The target is a non-histone chromosomal MC1 family protein: MVREDGKRNFALREEDGSEPSEFSGNMPRQAALKAARTLEPAPSEEEAERTTIRLREKGTEKVHEYEGWAWNDDAPEVDEADDEFWLNDLESITKANVSKQGIEYLDEE

The starting nanobody, numbered sequentially along its chain: QLQLVESGGGLVQAGGSMRLSCAASRNIESDIMGWHRQAPGKQRELVAKIENGRTDYADSVKGRFTISRDNTKNTVYLQMNSLKVEDTAVYYCAALDLDTLTSYWGQGTQVTVSS

This is the structural model for those sequences.
């Protein structure tokens, strides 16, 4: 088990109750940011539409709710000797942000 | 940490087709995934990338290569058609983690195109 207690898995929950994707993070916000990066990016943050992101903490009924939005931003330049050299071949990278909206429980007993 | 394992390389005749696979040890939907290649004596070059369904290709492979992703298997593919001798190279799968701006690389798989 490479991933210890510091990383948690979250299922992306769609309105129809399906859970097509999983994201990990030390905190729910990290998983929410990963989910937001899969949204269609706007040309700028100001133009990005907010999308509801619901993440069920796997193994529980706890659902973290965020608004997320994504946009294209300039890729940083790096040294050609760095392992990240291919960033220099990218015109842009996807940025995202999220805003916590709350927590729901799907089945409270 | 992210581990990437390439497979599918080998020997193919010019004009032939080959599909490379790259299995990831975690969900890669939020990453930029790329296929790179390095021919002997040359620098490694990006040949195809995919970010959330958006794809881009080097001019030298446009119309012949297709990158795709199967998120249920955490796997990225490179379909290579109409192969040429100049496509001979070691092909590497790479992921760019957009949280840390860190790259992860596979071990590479050799593709040899014979005339």
């Amino acid at each position: 088990m490479v991933r210890e207690d510091g990383k948690r898995n979250f299922a992306l929950r769609e309105e129809d109750g399906s859970e097509p994707s999983e994201f990990s993070g030390n905190m729910p916000r990290q998983a929410a940011l990963k989910a937001a990066r899969t949204l269609e990016p706007a040309p700028s943050e100001e133009e990005a539409e907010r999308t509801t992101i619901r993440l069920r903490e796997k193994g529980t009924e706890k659902v973290h709710e965020y608004e997320g939005w994504a946009w294209n931003d300039d890729a940083p330049e790096v040294d050609e000797a760095d392992d990240e050299f291919w960033l220099n071949d990218l015109e842009s990278i996807t940025k995202a942000n999220v805003s916590k909206q709350g927590i729901e429980y799907l089945d409270e007993e | 940490q992210l581990q990437l394992v390439e497979s599918g390389g080998g020997l193919v005749q010019a004009g032939g087709s080959m599909r490379l696979s790259c299995a990831a040890s975690r969900n890669i939907e939020s990453d930029i995934m790329g296929w790179h290649r390095q021919a002997p004596g040359k620098q490694r070059e990006l040949v195809a990338k995919i970010e959330n369904g958006r794809t881009d290709y080097a001019d030298s492979v446009k119309g012949r290569f297709t990158i795709s992703r199967d998120n249920t298997k955490n796997t990225v593919y490179l379909q290579m058609n109409s192969l040429k001798v100049e496509d001979t190279a070691v092909y590497y799968c790479a992921a760019l983690d957009l949280d840390t701006l860190t790259s992860y690389w596979g071990q590479g798989t050799q593709v040899t195109v014979s005339s």

Every structure and outcome here reflects a computed view of the interface, not a laboratory measurement.

Problem: The nanobody takes Glu51 to His, Arg54 to Thr and Ser103 to Thr. Glu51 and Arg54 hydrogen-bond to target Thr94, and Ser103 to target Glu84 and Trp86. How does this design stack up against its parent, the starting nanobody?

Solution: Far behind in predicted binding. No reliable pose emerges, perhaps because several hydrogen bonds are disturbed together.

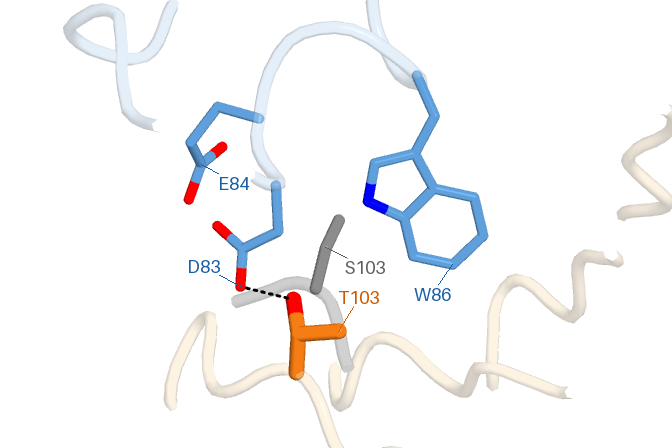
Ser103 to Thr, with the old side chain gray, the new one orange, and target Asp83, Glu84 and Trp86 blue. Throughout, dashed lines are the polar contacts of just the one model drawn; the text goes by what most predictions agree on, which may be fewer bonds.

Problem: Glu29 hydrogen-bonds to target Ser21 and Glu51 to target Thr94, while Leu101 only grazes the target. Is Glu29 to Leu, Glu51 to Asp and Leu101 to Tyr better, worse or the same?

Solution: Predicted better, and this design becomes the parent. Leu29 and Tyr101 meet target Phe23 and Phe85 respectively, while Asp51 keeps the bonds to Thr94. Covering two aromatic rings probably helps.

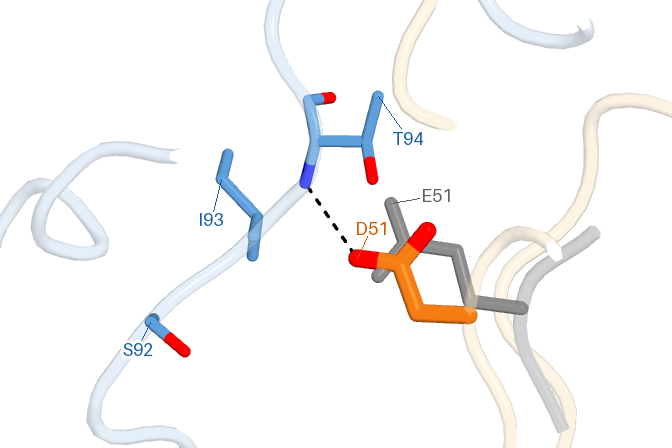
Glu51 to Asp beside target Ser92, Ile93 and Thr94.

Problem: Ile32 rests against target Trp86, Leu90 and Ile93, while Asp51 and Asn52 hydrogen-bond to the target backbone. Would Ile32 to Leu, Asp51 to Leu and Asn52 to Ser outcompete the parent?

Solution: No, it is expected to lose heavily, and its placement is uncertain. One possible cause is that leucine cannot supply aspartate's side-chain hydrogen bonds.

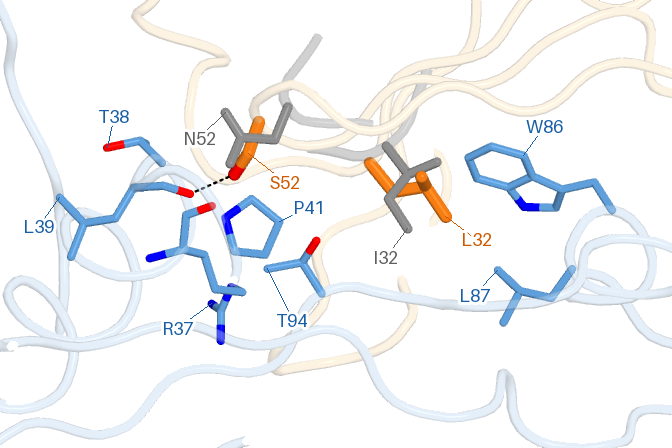
Asn52 to Ser and Ile32 to Leu near target Arg37, Leu39 and Trp86.

Problem: Leu29, Asp51 and Tyr101 contact target Phe23, Thr94 and Phe85 respectively. How does Leu29 to Ile, Asp51 to Glu and Tyr101 to Leu compare?

Solution: Far behind, as modelled. Ile29 and Glu51 keep those partners, but Leu101 leaves Phe85, and two hydrogen bonds to target Arg37 disappear. Both losses may matter.

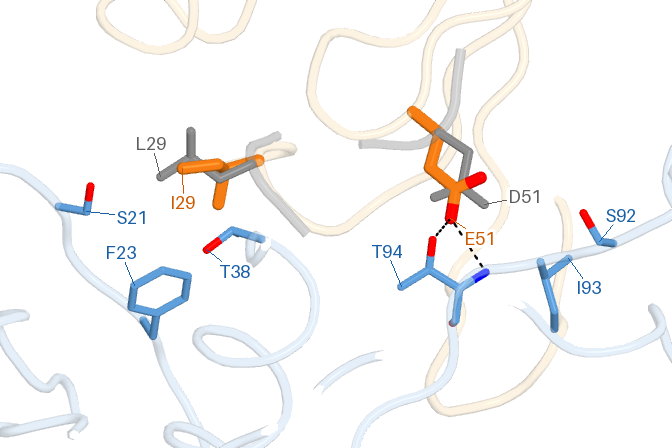
Asp51 to Glu and Leu29 to Ile near target Thr94 and Phe23.

Problem: Ser30 contacts target Lys34 and Arg37, Asp51 holds target Thr94, and Thr102 brushes target Phe85. Is Ser30 to Gln, Asp51 to Glu and Thr102 to Trp better, worse or the same?

Solution: Predicted much worse, with no dependable pose. All three side chains grow, which may crowd the interface.

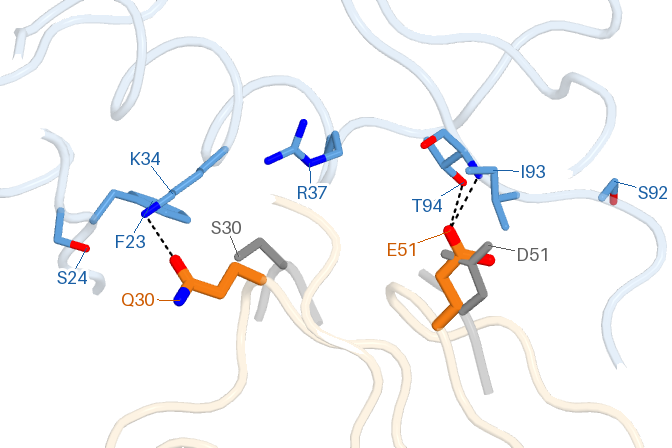
Asp51 to Glu and Ser30 to Gln near target Thr94, Lys34 and Arg37.

Problem: Leu29 covers target Phe23, Ile32 spans target Trp86, Leu90 and Ile93, and Met33 hardly reaches Trp86. Would Leu29 to Arg, Ile32 to Val and Met33 to Ile beat the parent?

Solution: No, it is predicted to lose. Arg29 trades Phe23 for target Ser21 and Thr38, Val32 retains only Trp86, and Ile33 stays peripheral. Reduced hydrophobic contact is the likely cost.

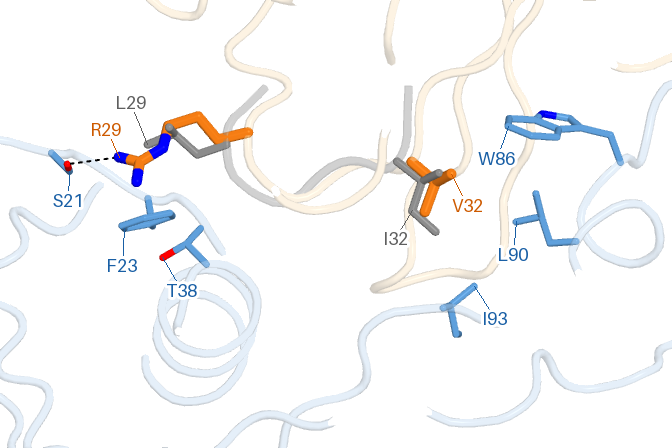
Ile32 to Val and Leu29 to Arg near target Trp86, Leu90 and Phe23.

Problem: Leu29 touches target Phe23, and Asp51 bonds to target Thr94. Where does Leu29 to Ile with Asp51 to Glu stand against the parent?

Solution: Far behind in the prediction, without a settled pose. Tyr101 is retained here, suggesting that side-chain shape at binder position 29, length at 51, or both matter independently of it.

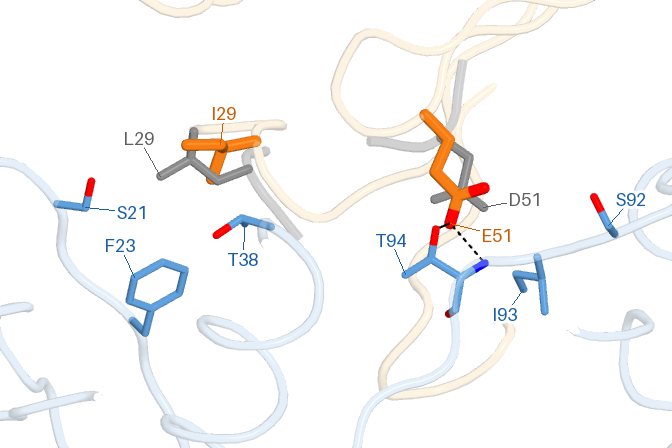
Asp51 to Glu and Leu29 to Ile with target Phe23, Thr38 and Thr94.

Problem: Ile32 and Lys49 touch target Leu90, and Leu96 lies against target Phe85, Trp86 and Leu87. Is Ile32 to Met, Lys49 to Ser and Leu96 to Tyr better, worse or the same?

Solution: Modelled as worse. Met32 adds Leu87, but Tyr96 loses both aromatic partners, and the short Ser49 gives up a hydrogen bond to the backbone of target Ser92. These losses plausibly outweigh the gains.

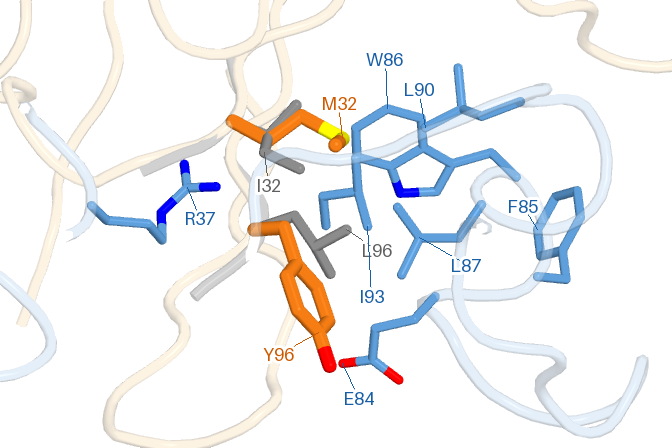
Ile32 to Met and Leu96 to Tyr among target Phe85, Trp86, Leu87 and Leu90.

Problem: Asn52 bonds to the backbone of target Arg37 and Leu39, while Asp51 and Tyr101 hold target Thr94 and Phe85. Would Asp51 to Glu, Asn52 to Gly and Tyr101 to Leu outcompete the parent?

Solution: No, a large loss is predicted. Glu51 still reaches Thr94, but Gly52 makes no lasting contact and Leu101 misses Phe85, probably removing two anchors.

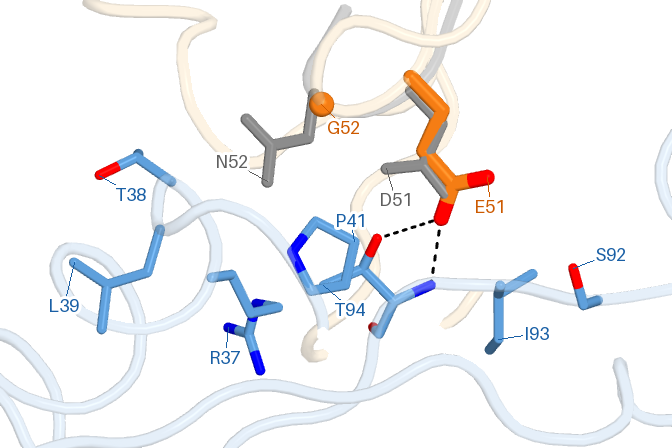
Asp51 to Glu and Asn52 to Gly near target Arg37, Leu39 and Thr94.

Problem: Ile32 sits against target Trp86, Leu90 and Ile93, and Asp99 against target Lys34. How does Ile32 to Tyr with Asp99 to Ser stack up?

Solution: Far behind, by prediction. Tyr32 bonds to the backbone of target Ser92 but loses Trp86, and Ser99 only skims target Arg37. The ring may fit poorly where isoleucine sits.

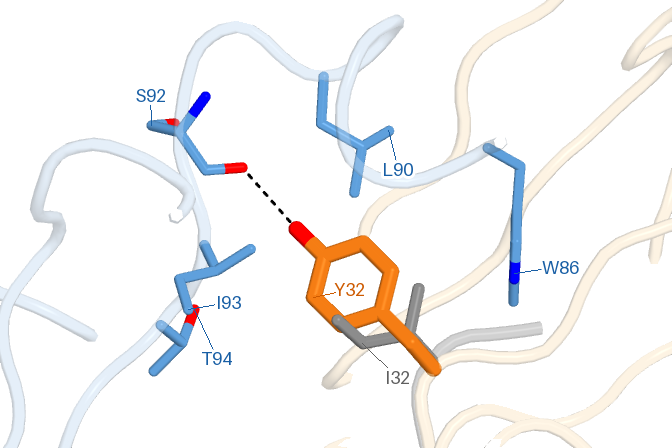
Ile32 to Tyr beside target Trp86, Leu90, Ser92 and Ile93.

Problem: Arg54 hydrogen-bonds to target Asn72, and Asp99 touches target Lys34. Is Arg54 to Thr with Asp99 to Trp better, worse or the same?

Solution: Predicted better, so both edits join the parent. Thr54 makes little contact, while Trp99 lies against target Gln30 and Leu33 and hydrogen-bonds to Gln30. Its broad ring covering this helix is the likelier source of the gain.

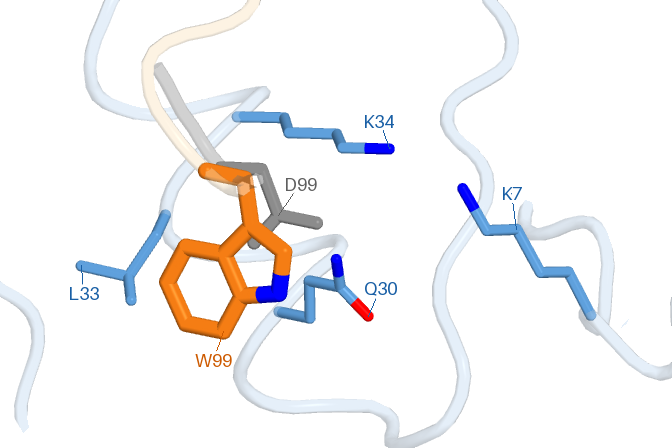
Asp99 to Trp beside target Gln30, Leu33 and Lys34.

Problem: Asp31 and Thr54 graze target Arg37 and Asn72, while Ile32 spans target Trp86, Leu90 and Ile93. Would Asp31 to Tyr, Ile32 to Val and Thr54 to Arg beat the new parent?

Solution: No, it is expected to lose by a wide margin. Arg54 regains its bond to Asn72 and Tyr31 stays marginal, but the smaller Val32 loses Leu90 and Ile93, probably leaving a gap.

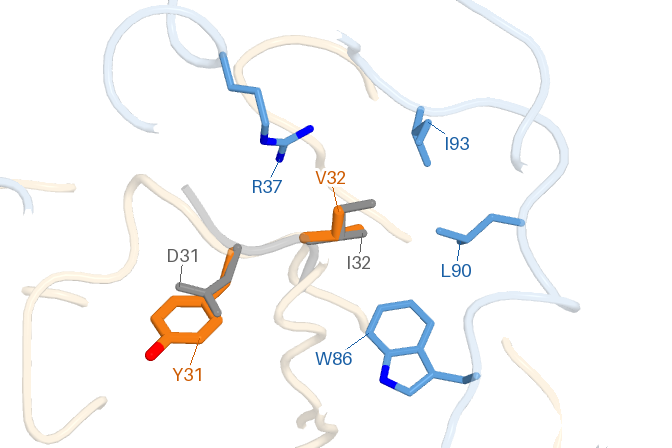
Ile32 to Val and Asp31 to Tyr near target Arg37, Trp86, Leu90 and Ile93.

Problem: Asp51 now forms a salt bridge with target Arg37, Thr54 brushes target Asn72, and Tyr101 covers target Val78 and Phe85. How does Asp51 to Glu, Thr54 to Arg and Tyr101 to Leu compare?

Solution: Far behind in modelled binding. Arg54 bonds to target Ser92, but Glu51 lacks the salt bridge and Leu101 loses both partners. Keeping the charge at binder position 51 seems insufficient.

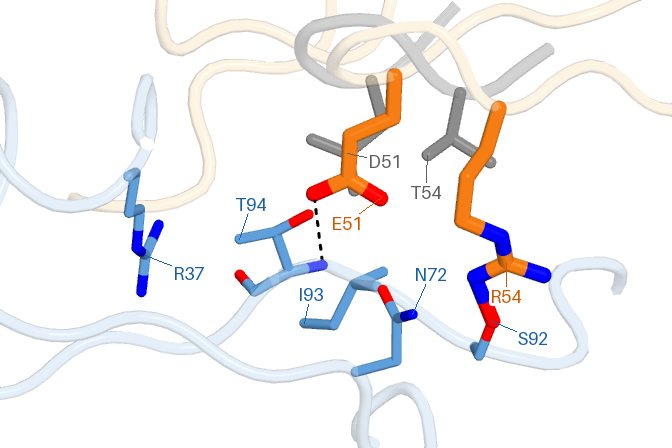
Asp51 to Glu and Thr54 to Arg near target Arg37, Asn72 and Ser92.

Problem: Asn52 bonds to the backbone of target Arg37 and Leu39, while Asp31 and Ala95 scarcely meet the target. Is Asp31 to Tyr, Asn52 to Met and Ala95 to Arg better, worse or the same?

Solution: Computed to be much worse. Tyr31 bonds to target Lys34 and Arg95 adds little contact. Met52 touches target Thr38 but lacks the amide that makes the backbone bonds, a likely cost.

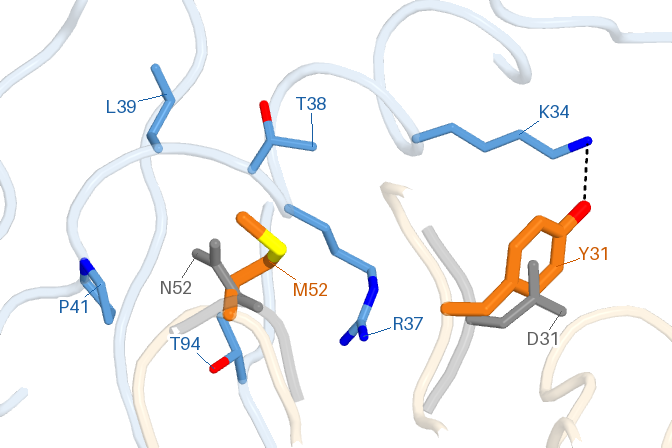
Asn52 to Met and Asp31 to Tyr near target Lys34, Arg37 and Leu39.

Problem: Asp51 and Asn52 both engage target Arg37, and Ser103 contacts target Glu84 and Phe85. Would Asp51 to Glu, Asn52 to Thr and Ser103 to Arg outcompete the parent?

Solution: No, it is predicted to fall far short. With no trustworthy pose, disrupted polar contacts are only a guess at the cause.

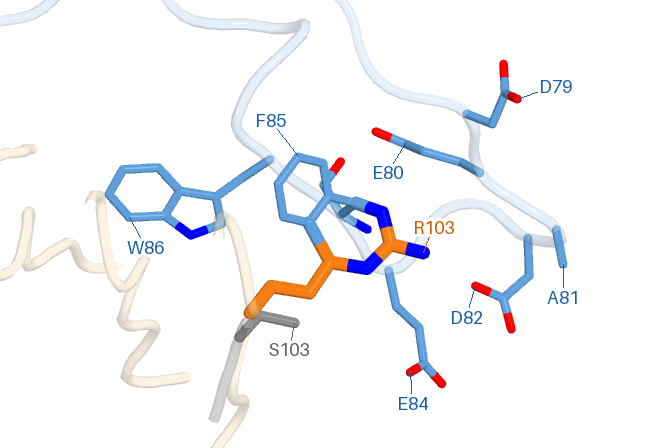
Ser103 to Arg beside target Glu84, Phe85 and Trp86.

Problem: Asp51 holds target Arg37 and Thr94, Trp99 covers target Gln30 and Leu33, and Tyr101 meets target Val78 and Phe85. How does Asp51 to Glu, Trp99 to Asp and Tyr101 to Leu stack up?

Solution: Far behind, as computed. Asp99 takes over the salt bridge to Arg37, but apparently cannot make up for two missing aromatic side chains and looser packing around binder Ile32.

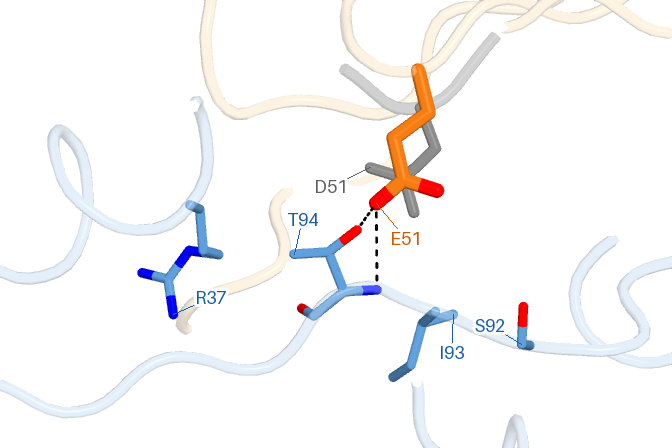
Asp51 to Glu beside target Arg37 and Thr94.

Problem: Leu96 touches target Phe85, Trp86 and Leu87, and Tyr101 touches target Val78 and Phe85. Is Leu96 to Met with Tyr101 to Arg better, worse or the same?

Solution: Predicted about the same, so the parent stays. Met96 keeps all three partners, while Arg101 lies against Phe85 and forms a salt bridge with target Glu80. Preserved packing may explain the tie.

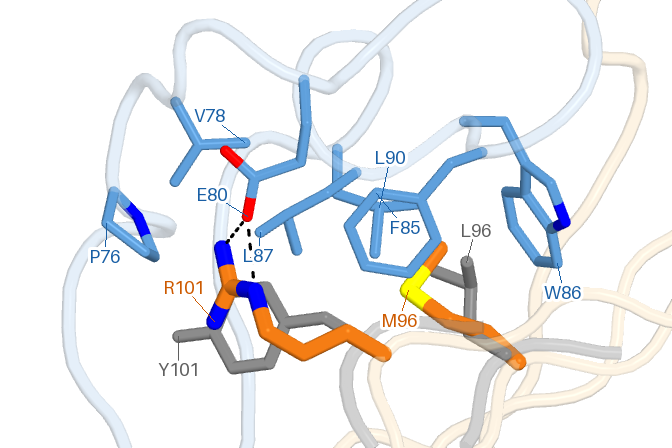
Leu96 to Met and Tyr101 to Arg near target Glu80, Phe85 and Trp86.

Problem: Leu29 covers target Phe23, Ile32 spans target Trp86, Leu90 and Ile93, and Trp99 meets target Gln30 and Leu33. Would Leu29 to Arg, Ile32 to Val and Trp99 to Asp beat the parent?

Solution: No, it is expected to lose. Arg29 makes only glancing contact, Val32 keeps just Trp86, and Asp99 touches target Lys34. Less nonpolar surface is probably buried at all three sites.

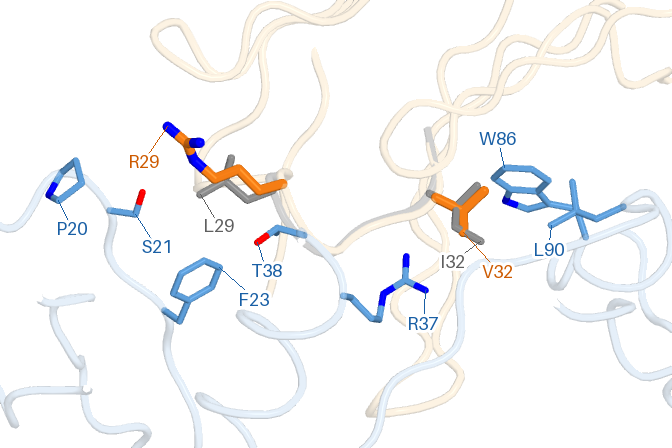
Ile32 to Val and Leu29 to Arg with target Phe23, Trp86 and Leu90.

Problem: Asp31 grazes target Arg37, while Gly53 and Thr100 have no consistent partner. How does Asp31 to Tyr, Gly53 to Thr and Thr100 to Ala compare?

Solution: Ahead in predicted binding, and the edits are kept. Of the three, only Thr53 even brushes the target, at Glu40 and Pro41, so their own contacts do not explain the gain. The loops may settle differently, since Thr54 and Ser103 gain hydrogen bonds to target Asn72 and Glu84.

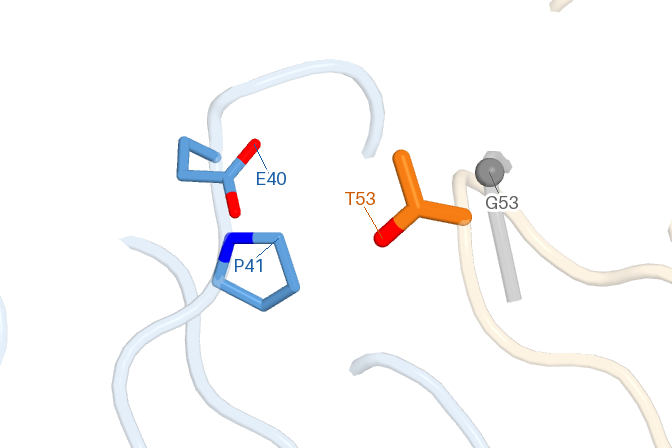
Gly53 to Thr beside target Glu40 and Pro41.

The best design overall, predicted to bind far better than the start: QLQLVESGGGLVQAGGSMRLSCAASRNILSYIMGWHRQAPGKQRELVAKIDNTTTDYADSVKGRFTISRDNTKNTVYLQMNSLKVEDTAVYYCAALDLWAYTSYWGQGTQVTVSS

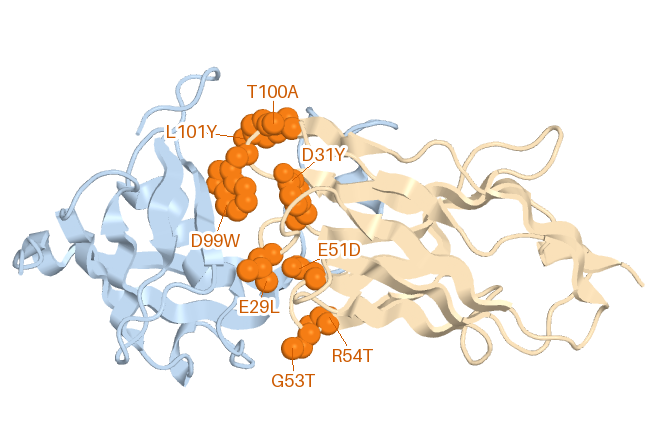
The final complex, with the target pale blue, the nanobody pale orange and side chains that differ from the start as orange spheres.

The predictions favor a binder that covers the target's hydrophobic patch of Phe85, Trp86, Leu87, Leu90 and Ile93. That means isoleucine at binder position 32, leucine or perhaps methionine at 96, and a side chain at 101 that reaches Phe85, as tyrosine and arginine do. Binder Leu29 on target Phe23 and binder Trp99 on the helix around target Gln30 extend the packing.

They also favor short polar side chains: binder Asp51 for target Arg37 and Thr94, Asn52 for the backbone of target Arg37 and Leu39, and Ser103 for target Glu84. They disfavor lengthening Asp51 to glutamate, replacing Asn52 or Ile32, and returning Tyr101 to leucine. Because the edits always come in groups, each preference remains an inference.